A binder at this site has to cover greasy side chains while accommodating the charged ones beside them. The target is a Streptomyces protein containing a pyridoxamine 5'-phosphate oxidase N-terminal domain, and the binder is a 118-residue nanobody, numbered sequentially along its chain. All structures and binding effects here are predicted by computation, and none has been measured.

Target sequence: MNEPGPAVLLRLAEEKNVWLCTVRPDGSAHVTPVWFVYQSSRWWIGSDHSSVKVRNIGKEPRVSLALEDGRFPVVAEGDALLVRDGFPHGVVTAFEQKYGWDVSAPTGPGSKRVLLEVHVRRWLLAGTAQ

Starting nanobody: EVQLVESGGGLVQPGGSLRLSCAASGYNFSDLIMGWYRQAPGKGREFVAAISYSGITLYADSVKGRFTISRDNSKNTVYLQMNSLRAEDTAVYYCAAARLATVTFQYWGQGTQVTVSS

Predicted starting complex, target first:
């Protein structure tokens, strides 16, 4: 369970988007681009409580994350936990610093925010798109 | 083809300060992530600090609050300000560089000796 090296940590700090893969109830893959912060050895992702990815994670917590540049892949496999209240202050601050955006703020009437807390089981950093 | 030249090493007393410099050439400096590693006798090379092209910094726990990494893109130079030096900071310090879209540091200087001794 090694932390990725400094070059990868700086890429995680700089890069804006990650592709999140979740598993639907029928076993099919769902892939969507999301904003994220990597902090405290966790990926953190904000979402609306009713999104497809939140529904998927509620039934199957295993997820994969991939940064956009396949020439120098950064892929993480892990388990997502749903945080429905009590968002860590450091995470909210990190989203504000990275995106100028309050991850905890509802997007409209009836909206509820959820954080995905991803615990990395395995980093896939070798290999190059062929 | 990236070339890195360190300077600023030397002998210093505990509690003292040094500033290391590393001049980079042979690539567009604004596309480089820069870093400092160190190697004490009989030990492996260990991470000290890194700075992204946009100025985001990362520090090893052992140096947080004492060391500051910075960069001057107009001079193609990265700096390491080392304050409150301790005997355990004695090492050869290496400048390192990585291209923007990479997972490891690929380029290394020849190193500069820092010795902290009474």
């Amino acid at each position: 369970m090694n932390e990725p090296g400094p070059a990868v940590l700086l890429r995680l700090a700089e890069e804006k988007n990650v592709w999140l893969c979740t598993v639907r109830p029928d076993g099919s893959a769902h892939v969507t681009p999301v904003w994220f912060v990597y902090q405290s050895s966790r990926w953190w992702i904000g979402s609306d409580h009713s999104s497809v990815k939140v529904r998927n994670i509620g039934k199957e917590p295993r997820v994969s994350l991939a940064l956009e540049d396949g020439r120098f892949p950064v892929v993480a496999e892990g388990d997502a936990l749903l945080v429905r209240d009590g968002f860590p202050h450091g995470v909210v601050t990190a989203f504000e610093q990275k995106y100028g955006w309050d991850v905890s703020a509802p997007t409209g009437p009836g909206s509820k925010r959820v954080l995905l807390e991803v615990h990395v089981r395995r980093w896939l950093l070798a290999g190059t798109a062929q | 083809e990236v070339q890195l030249v360190e300077s600023g090493g030397g002998l210093v007393q505990p509690g003292g300060s040094l500033r290391l410099s590393c001049a980079a050439s042979g690539y567009n400096f604004s596309d480089l992530i820069m870093g400092w590693y160190r190697q004490a006798p009989g030990k492996g090379r260990e991470f000290v600090a890194a700075i992204s092209y946009s100025g985001i910094t990362l520090y090893a726990d052992s140096v947080k609050g004492r060391f500051t990494i910075s960069r001057d893109n107009s001079k193609n130079t990265v700096y390491l300000q080392m304050n409150s030096l301790r005997a355990e900071d004695t090492a050869v310090y290496y400048c390192a560089a990585a291209r923007l879209a990479t997972v490891t540091f690929q380029y290394w200087g020849q190193g500069t000796q820092v010795t902290v001794s009474s």

On the target, a helix presents nonpolar Pro6, Ala7, Val8, Leu9, Leu10 and Ala13 alongside Arg11 and Glu14, while a nearby loop carries Asp69, Arg71 and Phe72. The nanobody meets this surface with its three binding loops, CDR1 to CDR3, and framework Phe47. Each trial mutates the best design so far, initially the starting nanobody.

Trial 1 makes A50G in CDR2, where the binder's Ala50 only grazes target Leu10. Predicted binding is essentially unchanged, and the mutation is not kept. Gly50 is just as marginal a contact, so the methyl group probably contributes little.

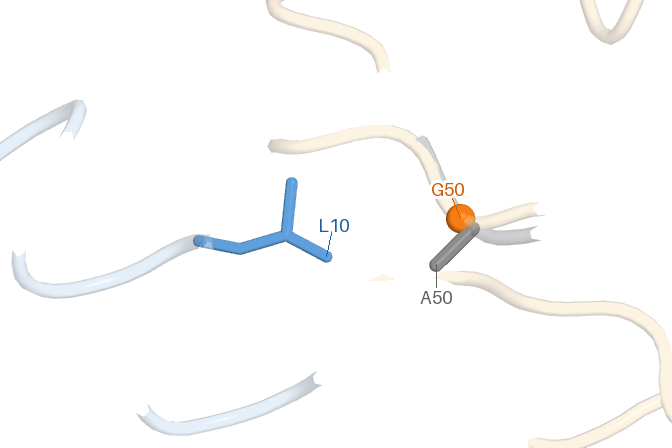
A50G beside target Leu10, with the old side chain gray, the new one orange and target residues blue, as in all close-ups. Dashes in these pictures mark polar contacts in a single prediction; a bond that most other predictions lack is treated as absent in the text.

Trial 2, F105L, replaces a CDR3 ring that rests against target Pro6 and Ala7. The variant's predicted affinity is lower, and Phe105 stays. Leu105 makes no lasting contact, and the binder's Tyr53 loses its hydrogen bond to target Glu14. Leucine is nonpolar too, but apparently lacks the reach or flat face to cover this end of the helix.

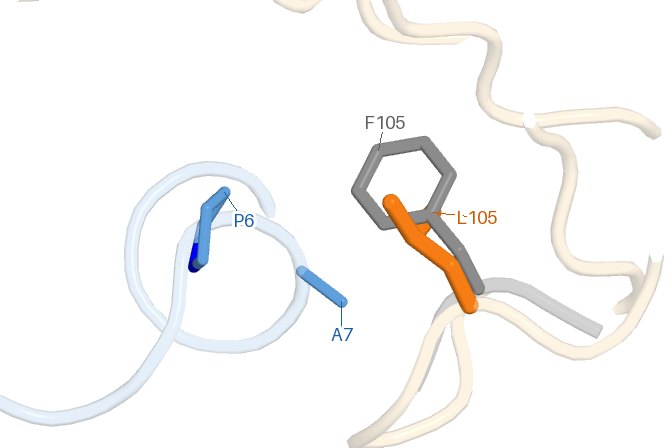
F105L with target Pro6 and Ala7.

Trial 3 introduces A101Y at a CDR3 alanine that touches target Phe72. The variant is predicted to bind about as tightly as before and is set aside. Tyr101 contacts target Arg11, Glu15 and Phe72, with a backbone hydrogen bond to Arg11. Elsewhere, the binder's Ile33 leaves target Leu10 and its Tyr53 stops hydrogen bonding to Glu14, which may cancel the gain.

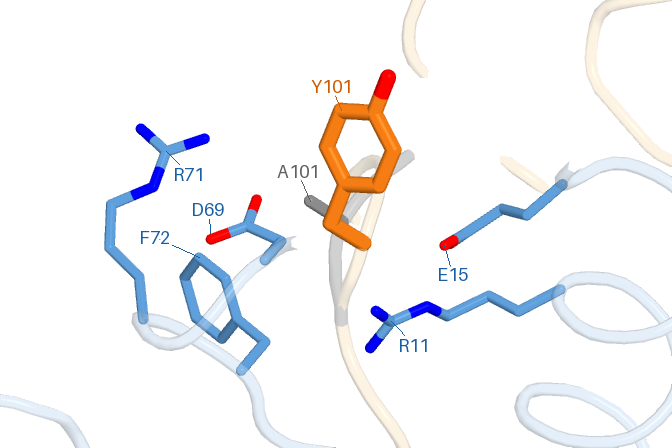
A101Y among target Arg11, Glu15, Asp69, Arg71 and Phe72.

Trial 4, A101F, puts a ring without a hydroxyl at the same position beside target Phe72. The likely result is no change in predicted binding, so Ala101 remains. Phe101 makes the backbone bond to Arg11 and touches Glu15, but not Phe72. The same Ile33 and Tyr53 interactions disappear, again suggesting an even trade.

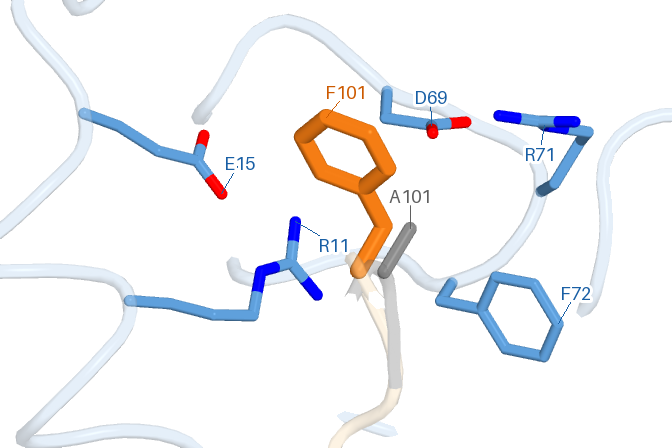
A101F with target Arg11, Glu15, Asp69, Arg71 and Phe72.

Trial 5 makes S52D in CDR2, where Ser52 lies against target Leu10 and Glu14 and hydrogen bonds to the latter. The predicted effect on binding is unfavorable, and the serine is retained. Asp52 still touches Leu10, but places a negative charge near Glu14 instead of a hydrogen-bond donor, probably causing repulsion. The binder's Ile33 also loses Leu10.

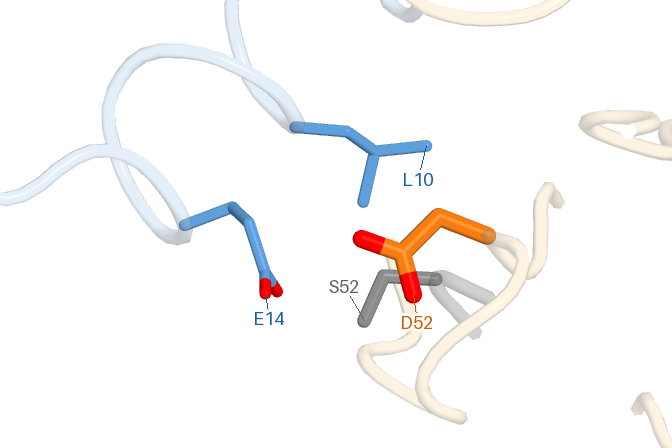
S52D beside target Leu10 and Glu14.

Trial 6 combines A50K, Y53H and T104S. The binder's Ala50 and Thr104 only brush target Leu10 and Ala7, respectively, while Tyr53 rests on Glu14 and hydrogen bonds to it. Together the mutations sharply reduce predicted binding and are discarded. The variant has no reliable modelled placement. A lysine crowded against nonpolar Leu10 is a plausible cause, but no single mutation can be blamed.

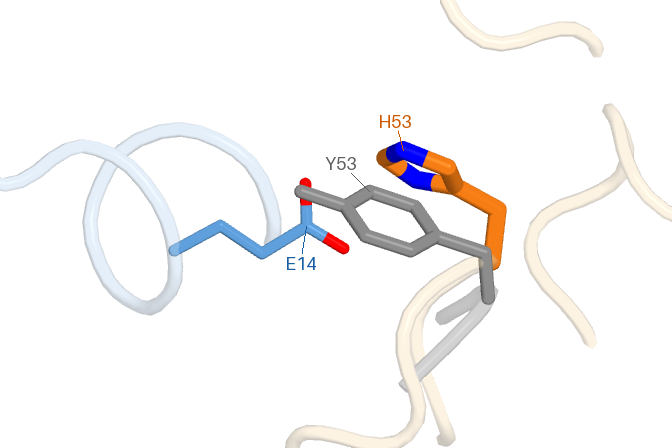
Y53H with target Glu14.

Trial 7, I51M, alters a CDR2 residue in glancing contact with target Leu10. Predicted affinity stays about the same, and Ile51 is kept. Methionine is equally peripheral, suggesting that this side chain has little role at the interface.

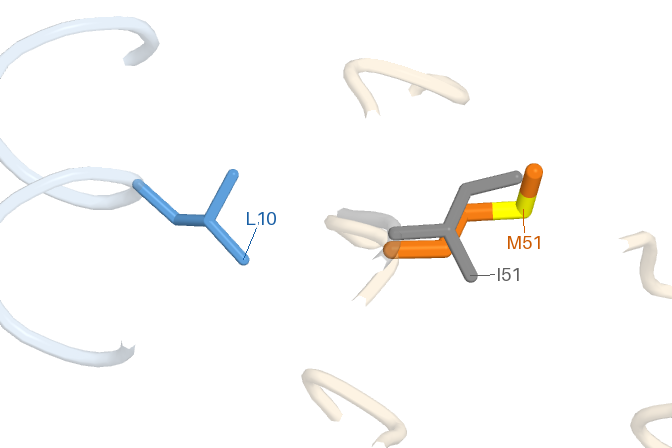
I51M near target Leu10.

Trial 8 combines S54P, T102I and T104N. The binder's Ser54 hydrogen bonds to target Glu14, Thr102 skims Ala7, Arg11 and Phe72, and Thr104 skims Ala7. The variant is predicted to bind far more loosely and is dropped. Its position on the target is too uncertain to assign contacts. Proline removes the hydroxyl and constrains the CDR2 backbone, although the CDR3 mutations could also be responsible.

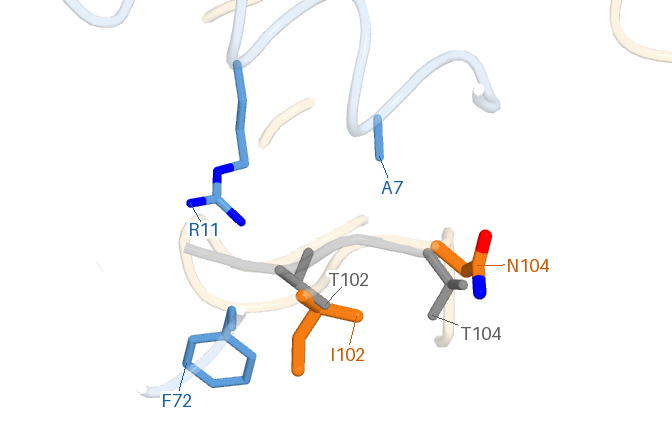
T102I and T104N, laid onto the earlier design's pose, with target Ala7, Arg11 and Phe72.

Trial 9, A101W, replaces the alanine touching target Phe72 with the largest aromatic side chain. The prediction is little or no change in binding, and the mutation is not adopted. Trp101 reaches target Glu15, Asp69 and Phe72 and forms the backbone bond to Arg11, while the binder's Tyr53 loses its bond to Glu14. There seems to be room here, but bulk alone brings no net benefit.

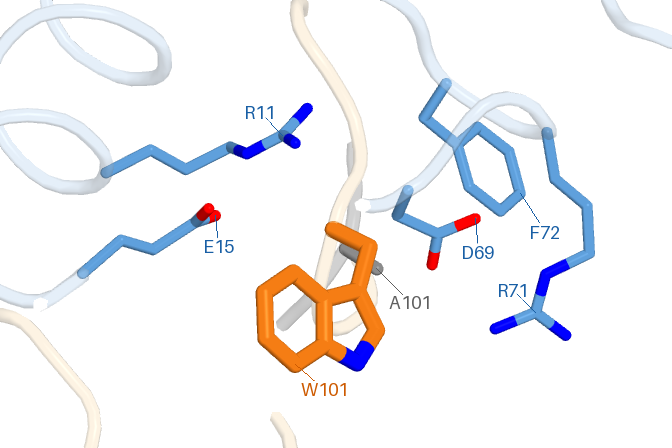
A101W among target Arg11, Glu15, Asp69, Arg71 and Phe72.

Trial 10, S52R, replaces the serine that touches target Leu10 and hydrogen bonds to Glu14. The computed effect on binding is strongly unfavorable, so Ser52 stays. No dependable binding arrangement emerges. Although arginine complements the charge of Glu14, it is probably too large for the space against the helix.

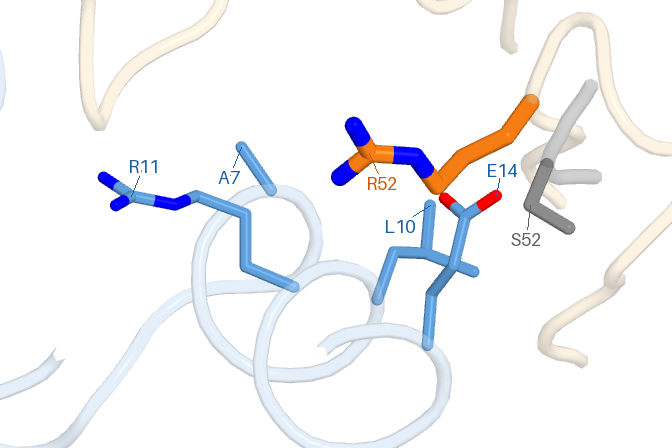
S52R with target Ala7, Leu10, Arg11 and Glu14.

Trial 11 makes A101R, again at the alanine beside target Phe72. The mutation improves predicted binding and becomes part of the best design so far. Arg101 forms a salt bridge with target Asp69 as well as the backbone bond to Arg11. It also approaches the like-charged Arg71, and the binder gives up the Ile33 contact with Leu10 and the Tyr53 bond to Glu14. The salt bridge, which none of the aromatic residues could make, probably tips the balance.

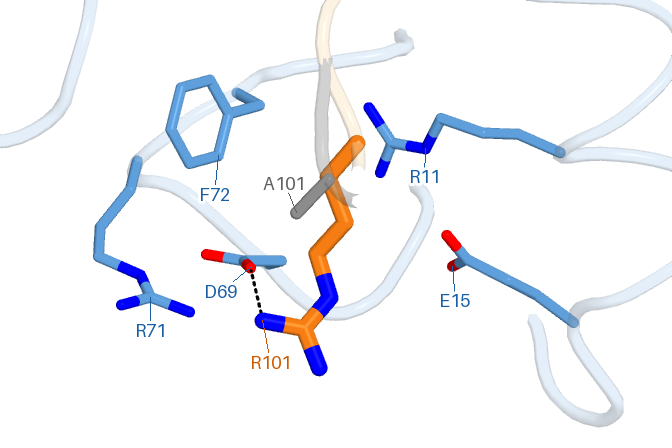
A101R among target Arg11, Glu15, Asp69, Arg71 and Phe72.

Trial 12 combines I51V, S54R and L58E. The binder's Ile51 grazes target Leu10, Ser54 hydrogen bonds to Glu14, and Leu58 now covers Pro6, Leu9 and Leu10. Predicted affinity is much lower, and the set is rejected. Val51 remains peripheral, Arg54 hardly reaches Glu14, and Glu58 loses Pro6 while bringing a charge against the two leucines. The lost hydrogen bond and the charge on a greasy patch may both contribute.

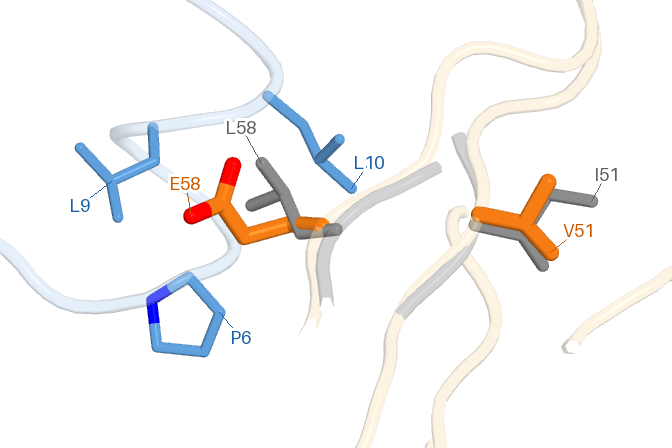
L58E and I51V with target Pro6, Leu9 and Leu10.

Trial 13, T102G, removes a CDR3 side chain that now lies against target Phe72. The variant is predicted to bind more tightly, and the glycine is carried forward. Gly102 only brushes target Ala7 and Arg11, so the contacts do not explain the gain. Relief from a β-branched residue in this loop is one possibility.

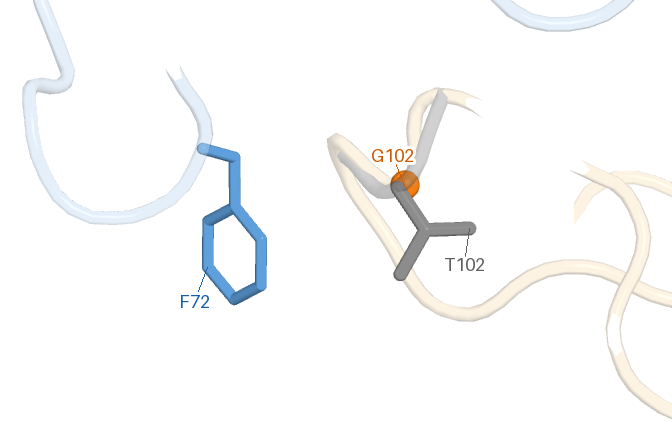
T102G near target Phe72.

Trial 14 combines A50L, S52V and Y53T in CDR2. Ala50 is in slight contact with target Leu10, Ser52 touches Leu10 and hydrogen bonds to Glu14, and Tyr53 rests on Glu14. Predicted binding is much worse, and none of the mutations is kept. The variant cannot be placed on the target with confidence. Valine cannot replace the serine's hydrogen bond and Leu50 may add crowding, but their effects cannot be separated from that of Thr53.

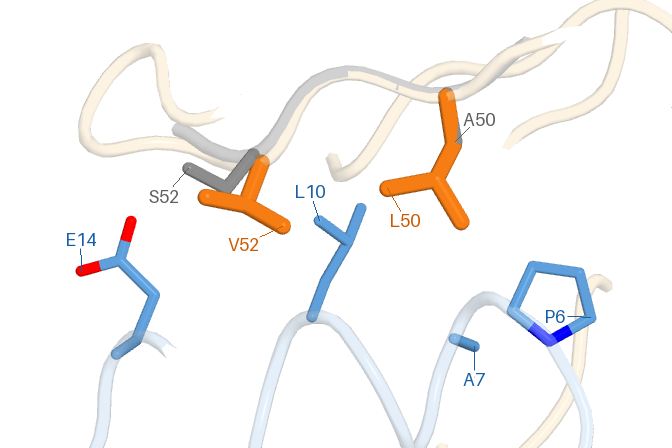
S52V and A50L, laid onto the earlier design's pose, with target Pro6, Ala7, Leu10 and Glu14.

Trial 15, L100R, changes a CDR3 leucine that just reaches target Phe72. The predicted effect on binding is favorable, and Arg100 joins the best design so far. It makes only a fringe contact with target Arg11, which does not account for the improvement. A largely exposed position may simply suit a polar side chain.

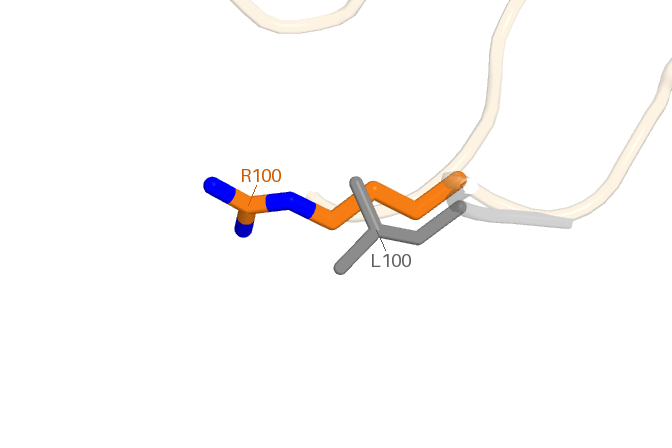
L100R, with no target residue close enough to be drawn.

Trial 16 combines R99Y, R101Y and G102R in CDR3. Arg99 has no lasting target contact, and Gly102 skims Ala7 and Arg11. Arg101 now touches Phe72, pairs with Asp69, sits near Arg71 and makes the backbone bond to Arg11. Together the mutations improve predicted binding, and all three are carried forward.

Tyr99 stays clear of the target. Tyr101 gives up the salt bridge but keeps the backbone bond and lies against Arg71 and Phe72, while Arg102 also meets Phe72. The binder's Ile33 now contacts Ala7 and Leu10, and Tyr53 regains its bond to Glu14, although Ile56 loses Leu10. Replacing a like-charge encounter with a ring against Arg71 may help. Tyr101 alone was neutral in trial 3, however, so the gain belongs to the combination in this background.

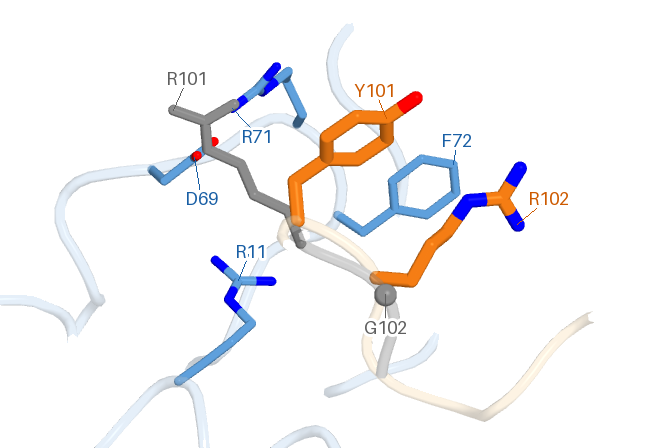
R101Y and G102R with target Arg11, Asp69, Arg71 and Phe72.

Trial 17, S52I, puts a branched hydrocarbon in place of the serine that touches target Leu10 and hydrogen bonds to Glu14. Predicted affinity is far lower, and Ser52 is retained. Ile52 touches both residues but forms no hydrogen bond. The binder's Ile33 loses Ala7 and Leu10, and its Tyr101 loses Arg71. Together with the aspartate and arginine results, this suggests that the position needs a small, neutral hydrogen-bond donor.

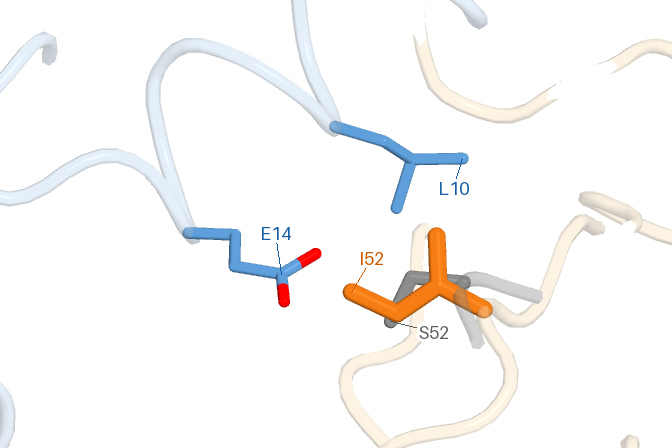
S52I beside target Leu10 and Glu14.

Trial 18 combines Y53L, Y101V and V103R. The binder's Tyr53 hydrogen bonds to target Glu14, Tyr101 lies against Arg71 and Phe72 with its backbone bonded to Arg11, and Val103 touches Val8 and Phe72. The variant is predicted to bind more loosely and is not adopted.

Arg103 keeps the valine's contacts, extends to target Pro73, Val74, Leu125 and Ala126, and hydrogen bonds to the backbones of Pro73, Leu125 and Gly127. Val101 keeps the Arg11 bond and Phe72 but exchanges Arg71 for Asp69. Leu53 has no steady hold on the target, and Ser52 no longer nestles against Glu14. The losses around Glu14 may outweigh the new contacts, although no mutation is tested alone.

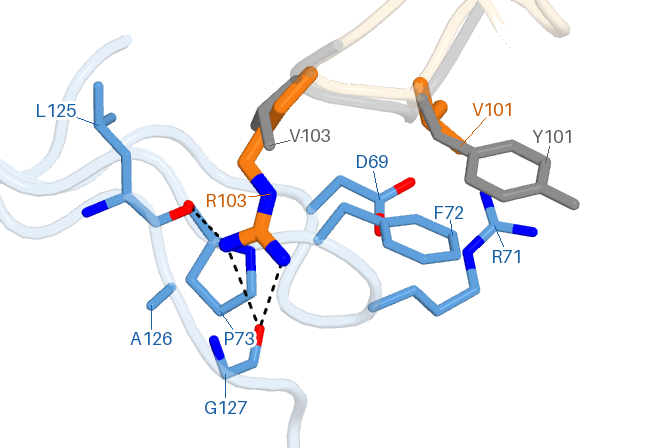
V103R and Y101V with target Asp69, Arg71, Phe72, Pro73, Leu125, Ala126 and Gly127.

The best design overall comes from trial 16 and differs from the start by R99Y, L100R, A101Y and T102R, all in CDR3. It is predicted to bind far better than the starting nanobody, and its interface is modelled with confidence.

Final nanobody: EVQLVESGGGLVQPGGSLRLSCAASGYNFSDLIMGWYRQAPGKGREFVAAISYSGITLYADSVKGRFTISRDNSKNTVYLQMNSLRAEDTAVYYCAAAYRYRVTFQYWGQGTQVTVSS

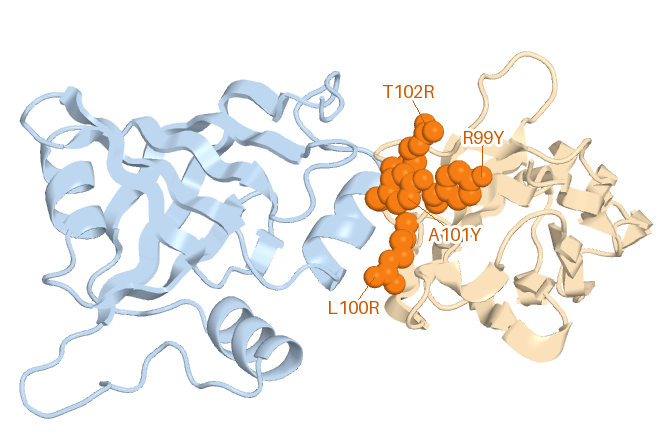
The whole final complex, with the target pale blue, the binder pale orange and the side chains that differ from the start as orange spheres.

The predictions favor a binder that surrounds target Glu14 with neutral hydrogen-bond donors, here Ser52, Tyr53 and Ser54. Position 52 has the clearest requirement, since acidic, long basic and branched nonpolar replacements all weaken predicted binding. The evidence for positions 53 and 54 comes from combined mutations and is less direct. The greasy face of the helix is covered by the binder's nonpolar Ile33, Phe47, Ile56, Leu58 and Val103. Phe105 is preferred to leucine in the starting design, although it is not among the final design's main contacts.

Toward the target's loop, the predictions favor an arginine at binder position 101 that pairs with Asp69 or, alongside Tyr99 and Arg102, a tyrosine that lies against Arg71 and Phe72. Both make the backbone bond to Arg11. Arginine is also favored over leucine at position 100, for reasons the contacts leave open. The changes to avoid are bulk or negative charge at position 52, probably charge against target Leu9 and Leu10, and extra contacts gained at the expense of the hydrogen bonds around Glu14.